Student: The target is a flavodoxin family protein from Alphaproteobacteria: MKRLLIIHHSMTDGTRQMGQAALEGAMGESNIAVAGMHAAETSAEDLLESDGYIFATPENLASMAGVMKDFFDRCYYPLLDQIQGRPYATQTPEAIAAPKTISTADLARCHELGAAFAAGLTAGIF

The starting binder is a nanobody: QVQLVESGGGLVQPRGSLRLSCAASGFTSSFYGMSWYRQAPGKEREMVSTIAWYSGTANYSDSVKGRFTISRDNAKNTVYLHMNSLKPEDTAVYYCNADDPRKSPWGQGTQVTVSS

Here is the predicted structure of the unmutated complex.
């Protein structure tokens, strides 16, 4: 059984909503364990126990929030030699700087990403 | 550490109904899938149903579609499996599971027996 970990940090609930949509897409696949975890609570062992990652962040990786940068510095970069080659994707909602609600189209794209990512993990095509 | 306690199994006649419960606590994940699995004697454990905790979106194996319903009660931190139109083939130990990255051990489960 493959494990997908969604790492998020949401001040406005937007990246949480997008992560939840990706989780729902991924759960359409029958041999997938899927969970979302706040970046501040995520440890190096959580990454080692997972086969793939989705990073739901309010900014792109080049300008990410401090909590998400702290997560990468603590967990992801020190483990690169052990987890390199494990698939990952990013979700950055364009509407995060606006109201809490995410558009239906944005949620549909997150759901599609989650479903495609889970199918790739179970099929071993990454 | 996630703690999961299954209950509600029993002996039931064919075409009967049961409701299983899974009380949950100790989550480290912000959002997660929860699942029911079952294991019949001499068979591998198989997925029965899944639910996305926060939305209630559910999925079912083909063998139980239309007969079983998964639901949750946020206030009680409990997941249910409503089983209708039960068949002898549904006889198994039923387990709940949470997709927490800090993997829970399987519990003892709850026995469902459908007599002929």
């Amino acid at each position: 059984m493959k494990r997908l970990l969604i790492i998020h940090h949401s001040m406005t609930d937007g990246t949480r909503q997008m992560g939840q949509a990706a989780l729902e897409g991924a759960m359409g696949e029958s041999n997938i364990a899927v969970a979302g975890m706040h970046a501040a609570e995520t440890s190096a062992e959580d990454l080692l126990e997972s086969d793939g990652y989705i990073f739901a962040t309010p900014e792109n990786l080049a300008s990410m929030a401090g909590v998400m940068k702290d997560f990468f510095d603590r967990c992801y970069y020190p483990l690169l030699d052990q987890i390199q080659g494990r698939p990952y994707a990013t979700q950055t909602p364009e509407a995060i700087a606006a109201p809490k609600t995410i558009s239906t189209a944005d949620l549909a794209r997150c759901h599609e990403l989650g479903a495609a990512f889970a199918a790739g993990l179970t099929a071993g095509i990454f | 550490q996630v703690q999961l306690v299954e209950s509600g199994g029993g002996l039931v006649q064919p075409r009967g109904s049961l409701r299983l419960s899974c009380a949950a606590s100790g989550f480290t994940s912000s959002f997660y899938g929860m699942s029911w699995y079952r294991q019949a004697p001499g068979k591998e454990r198989e997925m029965v149903s899944t639910i996305a905790w926060y939305s209630g979106t559910a999925n079912y194996s083909d063998s139980v579609k239309g007969r079983f319903t998964i639901s949750r009660d946020n206030a009680k931190n409990t997941v249910y499996l409503h089983m209708n139109s039960l068949k002898p083939e549904d006889t198994a130990v039923y387990y709940c599971n949470a997709d927490d990255p800090r993997k829970s051990p399987w519990g003892q489960g709850t026995q469902v027996t459908v007599s002929s």

How does it sit, numbering each chain sequentially?

Tutor: All structures and binding outcomes here are computed predictions, not measurements. In the binder's CDR1, S30, F31 and G33 form backbone hydrogen bonds with a target strand at V34 and G36, and F31 nestles between strand and helix. In CDR2, S55 and T57 hydrogen-bond to target E24. In CDR3, R102 and K103 form salt bridges with target D46 and E49, respectively.

Student: So if I introduce T57Y, does predicted binding go down?

Tutor: No, it holds steady. Tyrosine gives up the hydrogen bond to target E24 but rests against both E24 and M27, perhaps an even trade. The starting design remains our template.

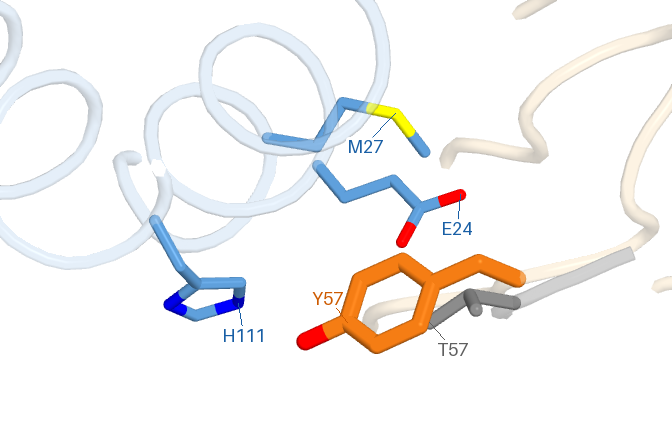
T57Y near target E24 and M27, with the old side chain gray, the new one orange and target residues blue. Dashes in these pictures mark polar contacts in a single prediction; the text counts only contacts that most of the models share.

Student: How's binding affected by S29G?

Tutor: Very negatively, in the prediction, with no reliable pose. S29 in CDR1 only grazes target A35, G36 and M37, so contacts don't explain it. Glycine may make the loop too flexible.

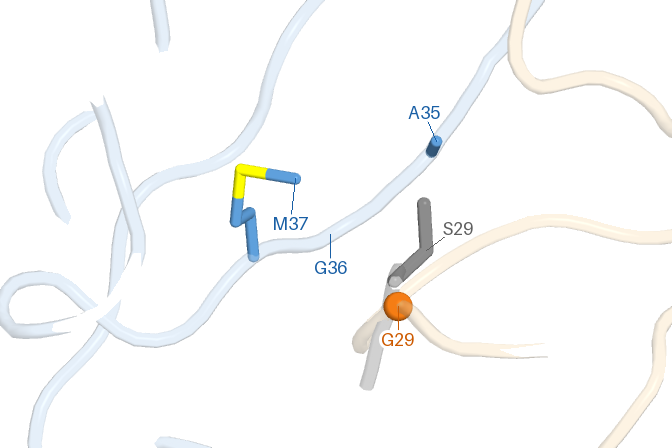
S29G laid onto the earlier pose, beside target A35, G36 and M37.

Student: Is this binder improved by F31L?

Tutor: It appears not; predicted binding worsens sharply. Phenylalanine contacts target I6, H8, R16, G19, Q20, L23 and G36. The mutant can't be confidently placed, probably because leucine fills that pocket less well than a flat ring.

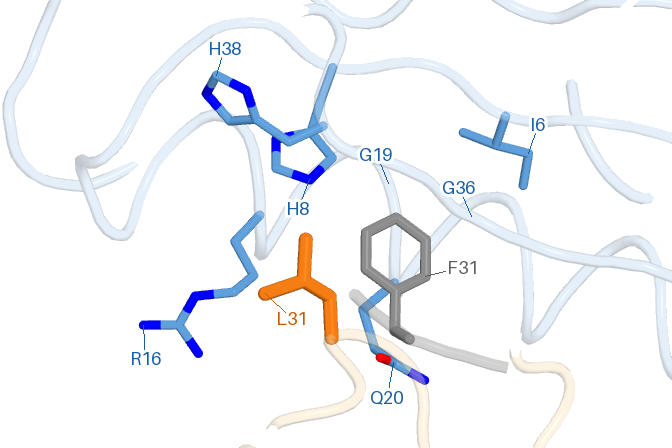
F31L among target I6, H8, R16 and Q20.

Student: If I introduce F31Y, does binding go down?

Tutor: Yes, it's predicted to drop steeply, and the pose becomes uncertain. The ring survives, so the pocket may lack room or a partner for the added hydroxyl.

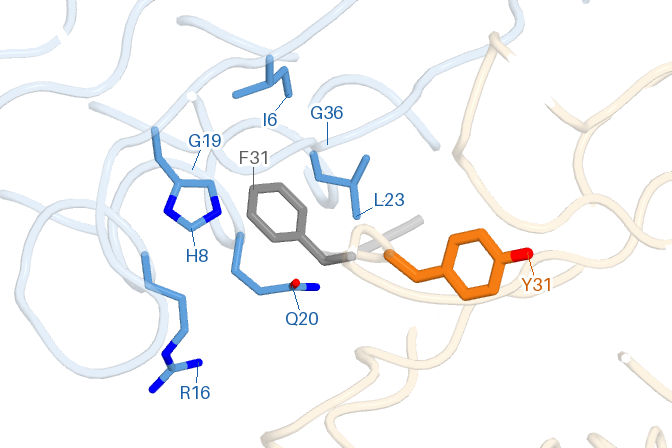
F31Y among target I6, H8, G19 and L23.

Student: How's binding affected by Y32V?

Tutor: It isn't, really, as modelled. Tyrosine and valine both just brush target L23, V34 and A35, which suggests this CDR1 ring contributes little.

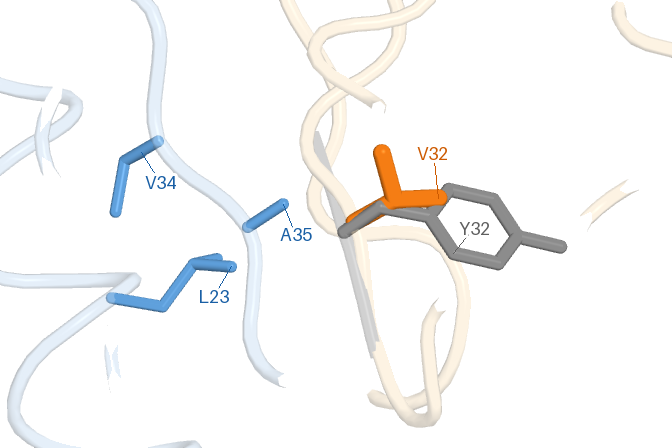
Y32V beside target L23, V34 and A35.

Student: Is the binder improved by N59D?

Tutor: It appears not; computed binding is far worse, with no dependable pose. N59 in CDR2 hardly meets target M27 and G28, so contacts say little. A negative charge may be unwelcome near a helix carrying target E24.

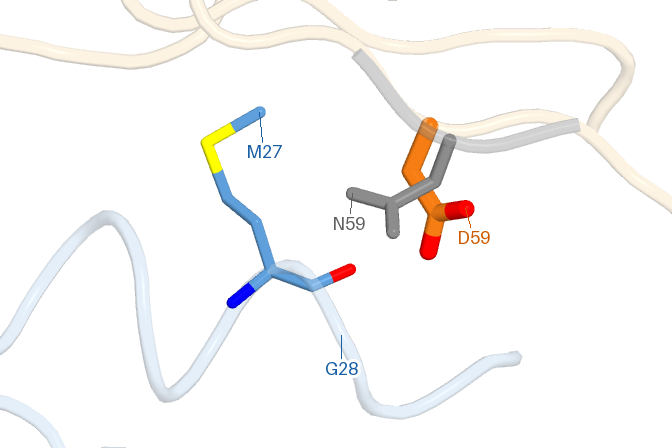
N59D beside target M27 and G28.

Student: So if I introduce G33K, does binding go down?

Tutor: No, it's predicted to go up. Glycine offers only a backbone hydrogen bond to target V34. Lysine loses that, but lies against target M27 and V34 and hydrogen-bonds to the backbone of I32. Its long hydrocarbon stem plausibly covers that greasy patch. This mutant becomes the template.

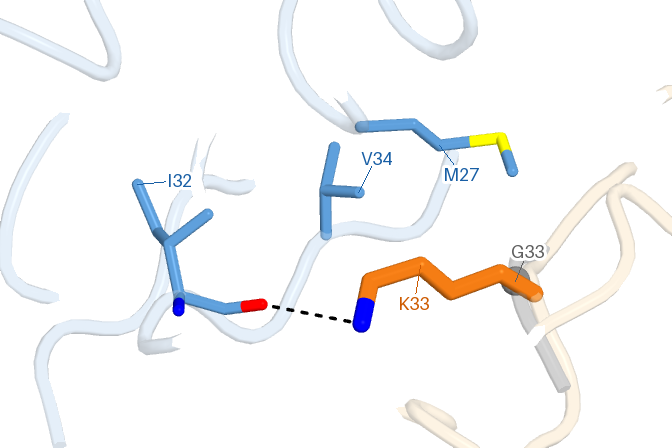
G33K with target M27, I32 and V34.

Student: How's binding affected by K103W?

Tutor: Negatively: a large predicted loss, with no trustworthy placement. Lysine pairs with target E49 and lies along target R3, despite their like charges. Tryptophan removes the charge and adds bulk, and either could be responsible.

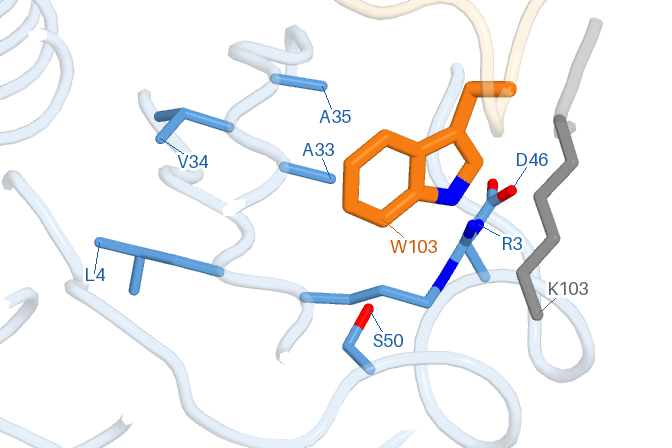
K103W near target R3, A33 and D46.

Student: Is the binder improved by N59R?

Tutor: It appears not; the prediction hardly changes. In this template N59 hydrogen-bonds to the backbone of target M27. Arginine instead leans on target M27 and G28, which seems to compensate.

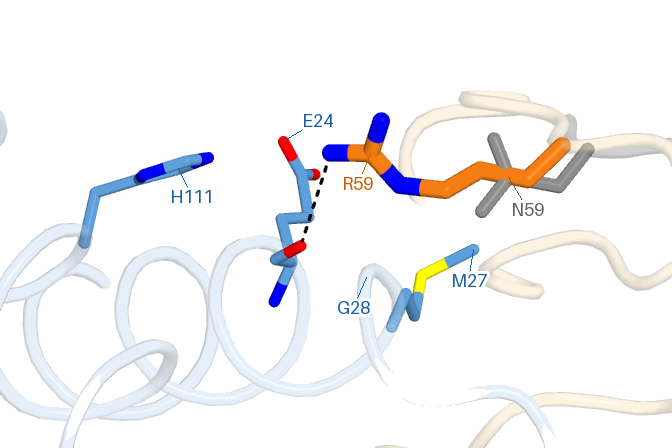
N59R near target E24, M27 and G28.

Student: If I introduce K33T, does binding go down?

Tutor: Yes, modelled binding drops. Threonine touches target L23 and M27 and restores the backbone bond to V34, but loses the V34 packing and the bond to I32. Binder D99 also loses its hold on target V34. Lysine's reach seems to matter, and K33 stays.

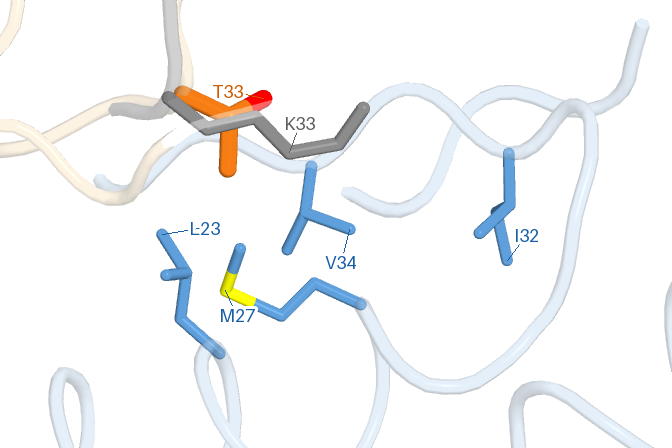
K33T with target L23, M27, I32 and V34.

Student: How's binding affected by F31I?

Tutor: Very negatively, by prediction. Phenylalanine's pocket contacts give way to an unsettled pose. Branched isoleucine fares like leucine, so hydrophobicity alone apparently isn't enough.

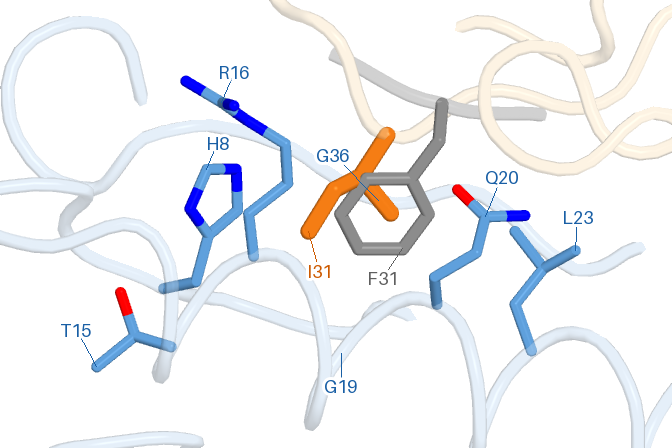
F31I among target H8, R16, Q20 and L23.

Student: Is this binder improved by T57L?

Tutor: It appears not; expected binding is about the same. In this template threonine only skims target E24 and M27. Leucine settles against E24, with no evident benefit.

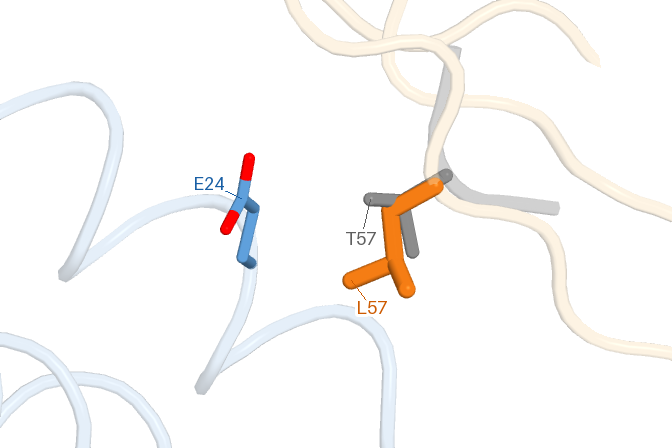
T57L beside target E24.

Student: So with S55T, does binding go down?

Tutor: No, it's predicted to hold steady. Threonine keeps a hydroxyl and the hydrogen bond to target E24, and its extra packing there seems to add little.

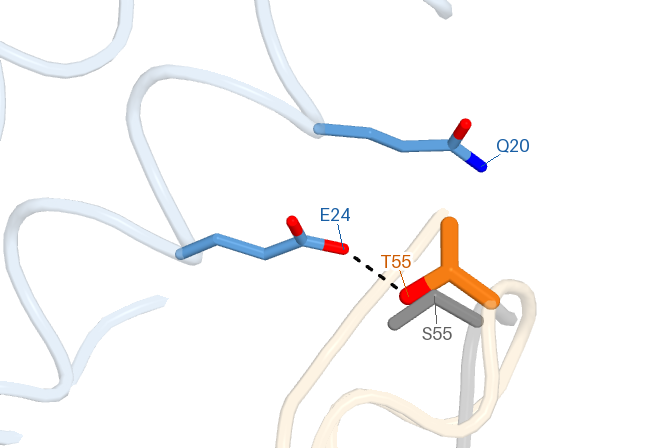
S55T near target Q20 and E24.

Student: How's binding affected by R102S?

Tutor: Negatively, as computed. Arginine makes a salt bridge with target D46 and a hydrogen bond to the backbone of target E41. Serine, short and neutral, keeps no consistent contact, which likely explains the loss.

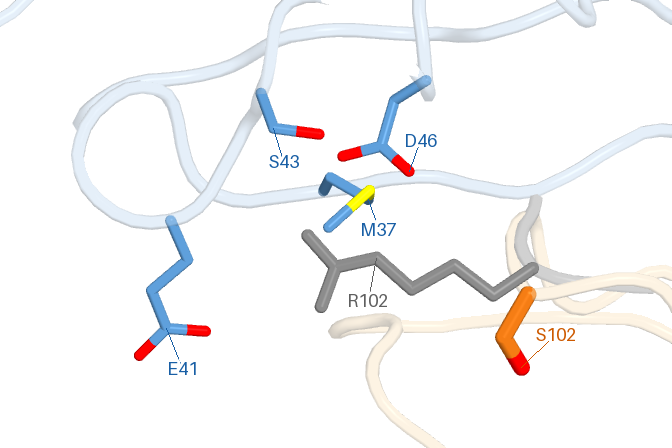
R102S near target E41, S43 and D46.

Student: Is the binder improved by K103R?

Tutor: It appears not; predicted binding stays level. Arginine preserves the contact with target R3 and the salt bridge to E49, adding a bond to that glutamate's backbone. Either flexible, positive side chain seems acceptable.

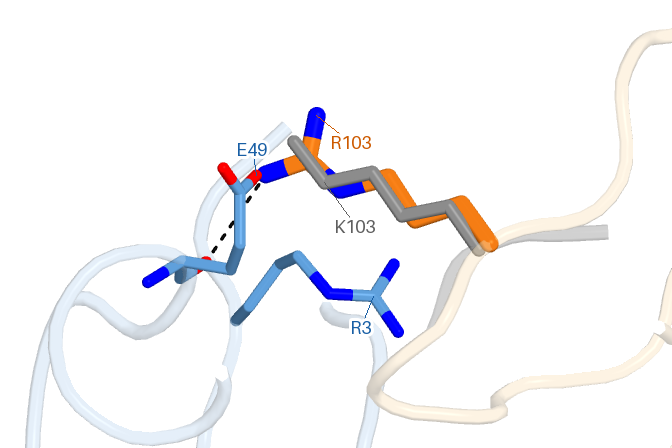
K103R with target R3 and E49.

Student: If I introduce Y32L, does binding go down?

Tutor: No, modelled binding goes up. Leucine sits against target A35, which tyrosine and valine only graze. Binder K33 gains a backbone bond to target V34, and binder T57 regains its bond to target E24. Some CDR3 contacts go, including K103's salt bridge. Leucine may seat CDR1 better along the strand, and it joins G33K in the template.

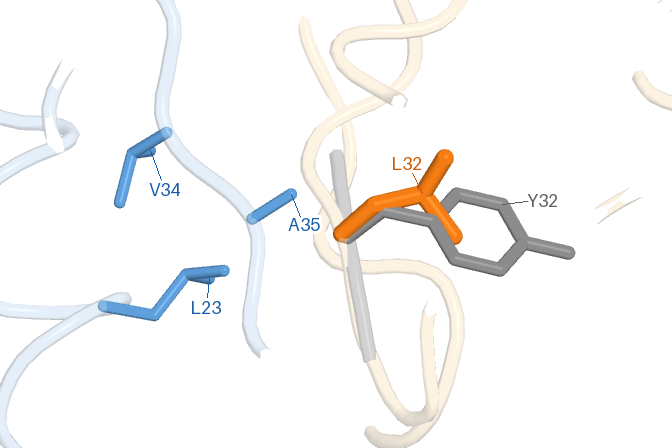
Y32L beside target L23, V34 and A35.

Student: How's binding affected by T57Y on this template?

Tutor: It isn't, really, in the prediction. Tyrosine again swaps the hydrogen bond to target E24 for contact with M27. Meanwhile, binder S55 takes over from Y54 in touching target Q20.

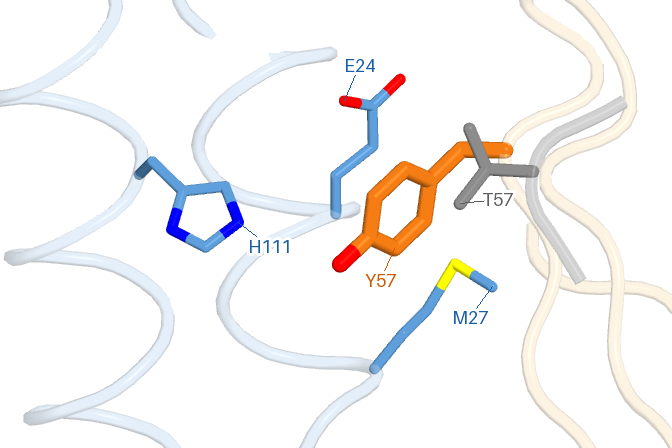
T57Y near target E24 and M27.

Student: Is the binder improved by Y54S?

Tutor: It appears not; computed binding barely moves. Tyrosine rests on target Q20, whereas serine scarcely reaches Q20 or R16, so this CDR2 ring looks dispensable.

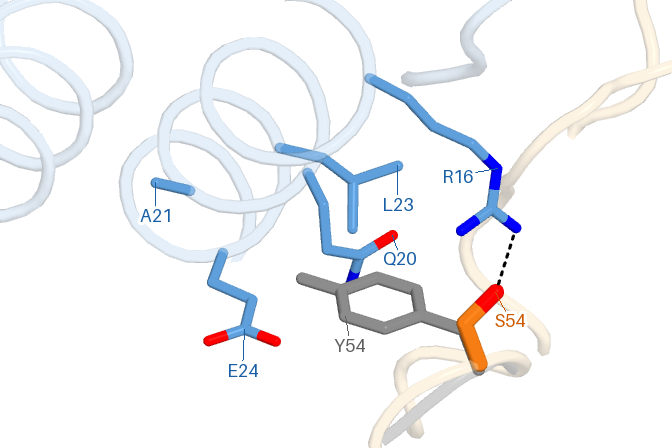
Y54S near target R16, Q20 and E24.

Student: Which design comes out best overall?

Tutor: G33K/Y32L, predicted to bind far better than the start, with moderate confidence in its interface: QVQLVESGGGLVQPRGSLRLSCAASGFTSSFLKMSWYRQAPGKEREMVSTIAWYSGTANYSDSVKGRFTISRDNAKNTVYLHMNSLKPEDTAVYYCNADDPRKSPWGQGTQVTVSS

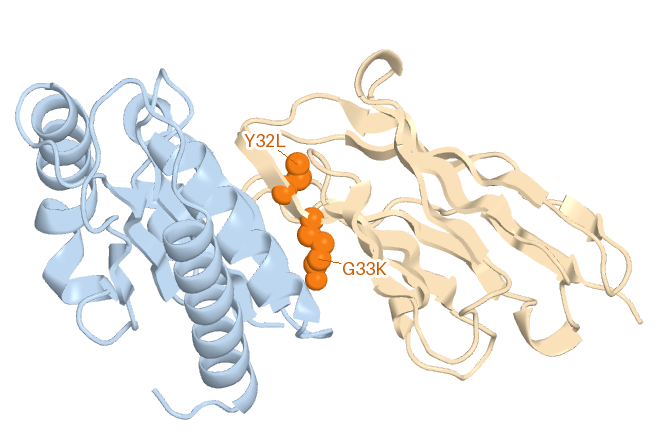
The final complex, with the target pale blue, the binder pale orange and the G33K/Y32L side chains as orange spheres.

Student: So what does this target want from a binder?

Tutor: The predictions favor a CDR1 whose backbone pairs with the target strand at V34 and G36. On the binder, they favor phenylalanine at 31 for the pocket between strand and helix, leucine at 32 against target A35, and a long lysine at 33 across target M27 and V34. In CDR3, they favor arginine at 102 for target D46 and accept lysine or arginine at 103, although the best design lacks that position's salt bridge. Binder positions 54, 55 and 57 tolerate the replacements tried.

They argue against glycine at 29, leucine, isoleucine or tyrosine at 31, short side chains at 33 or 102, aspartate at 59 and tryptophan at 103.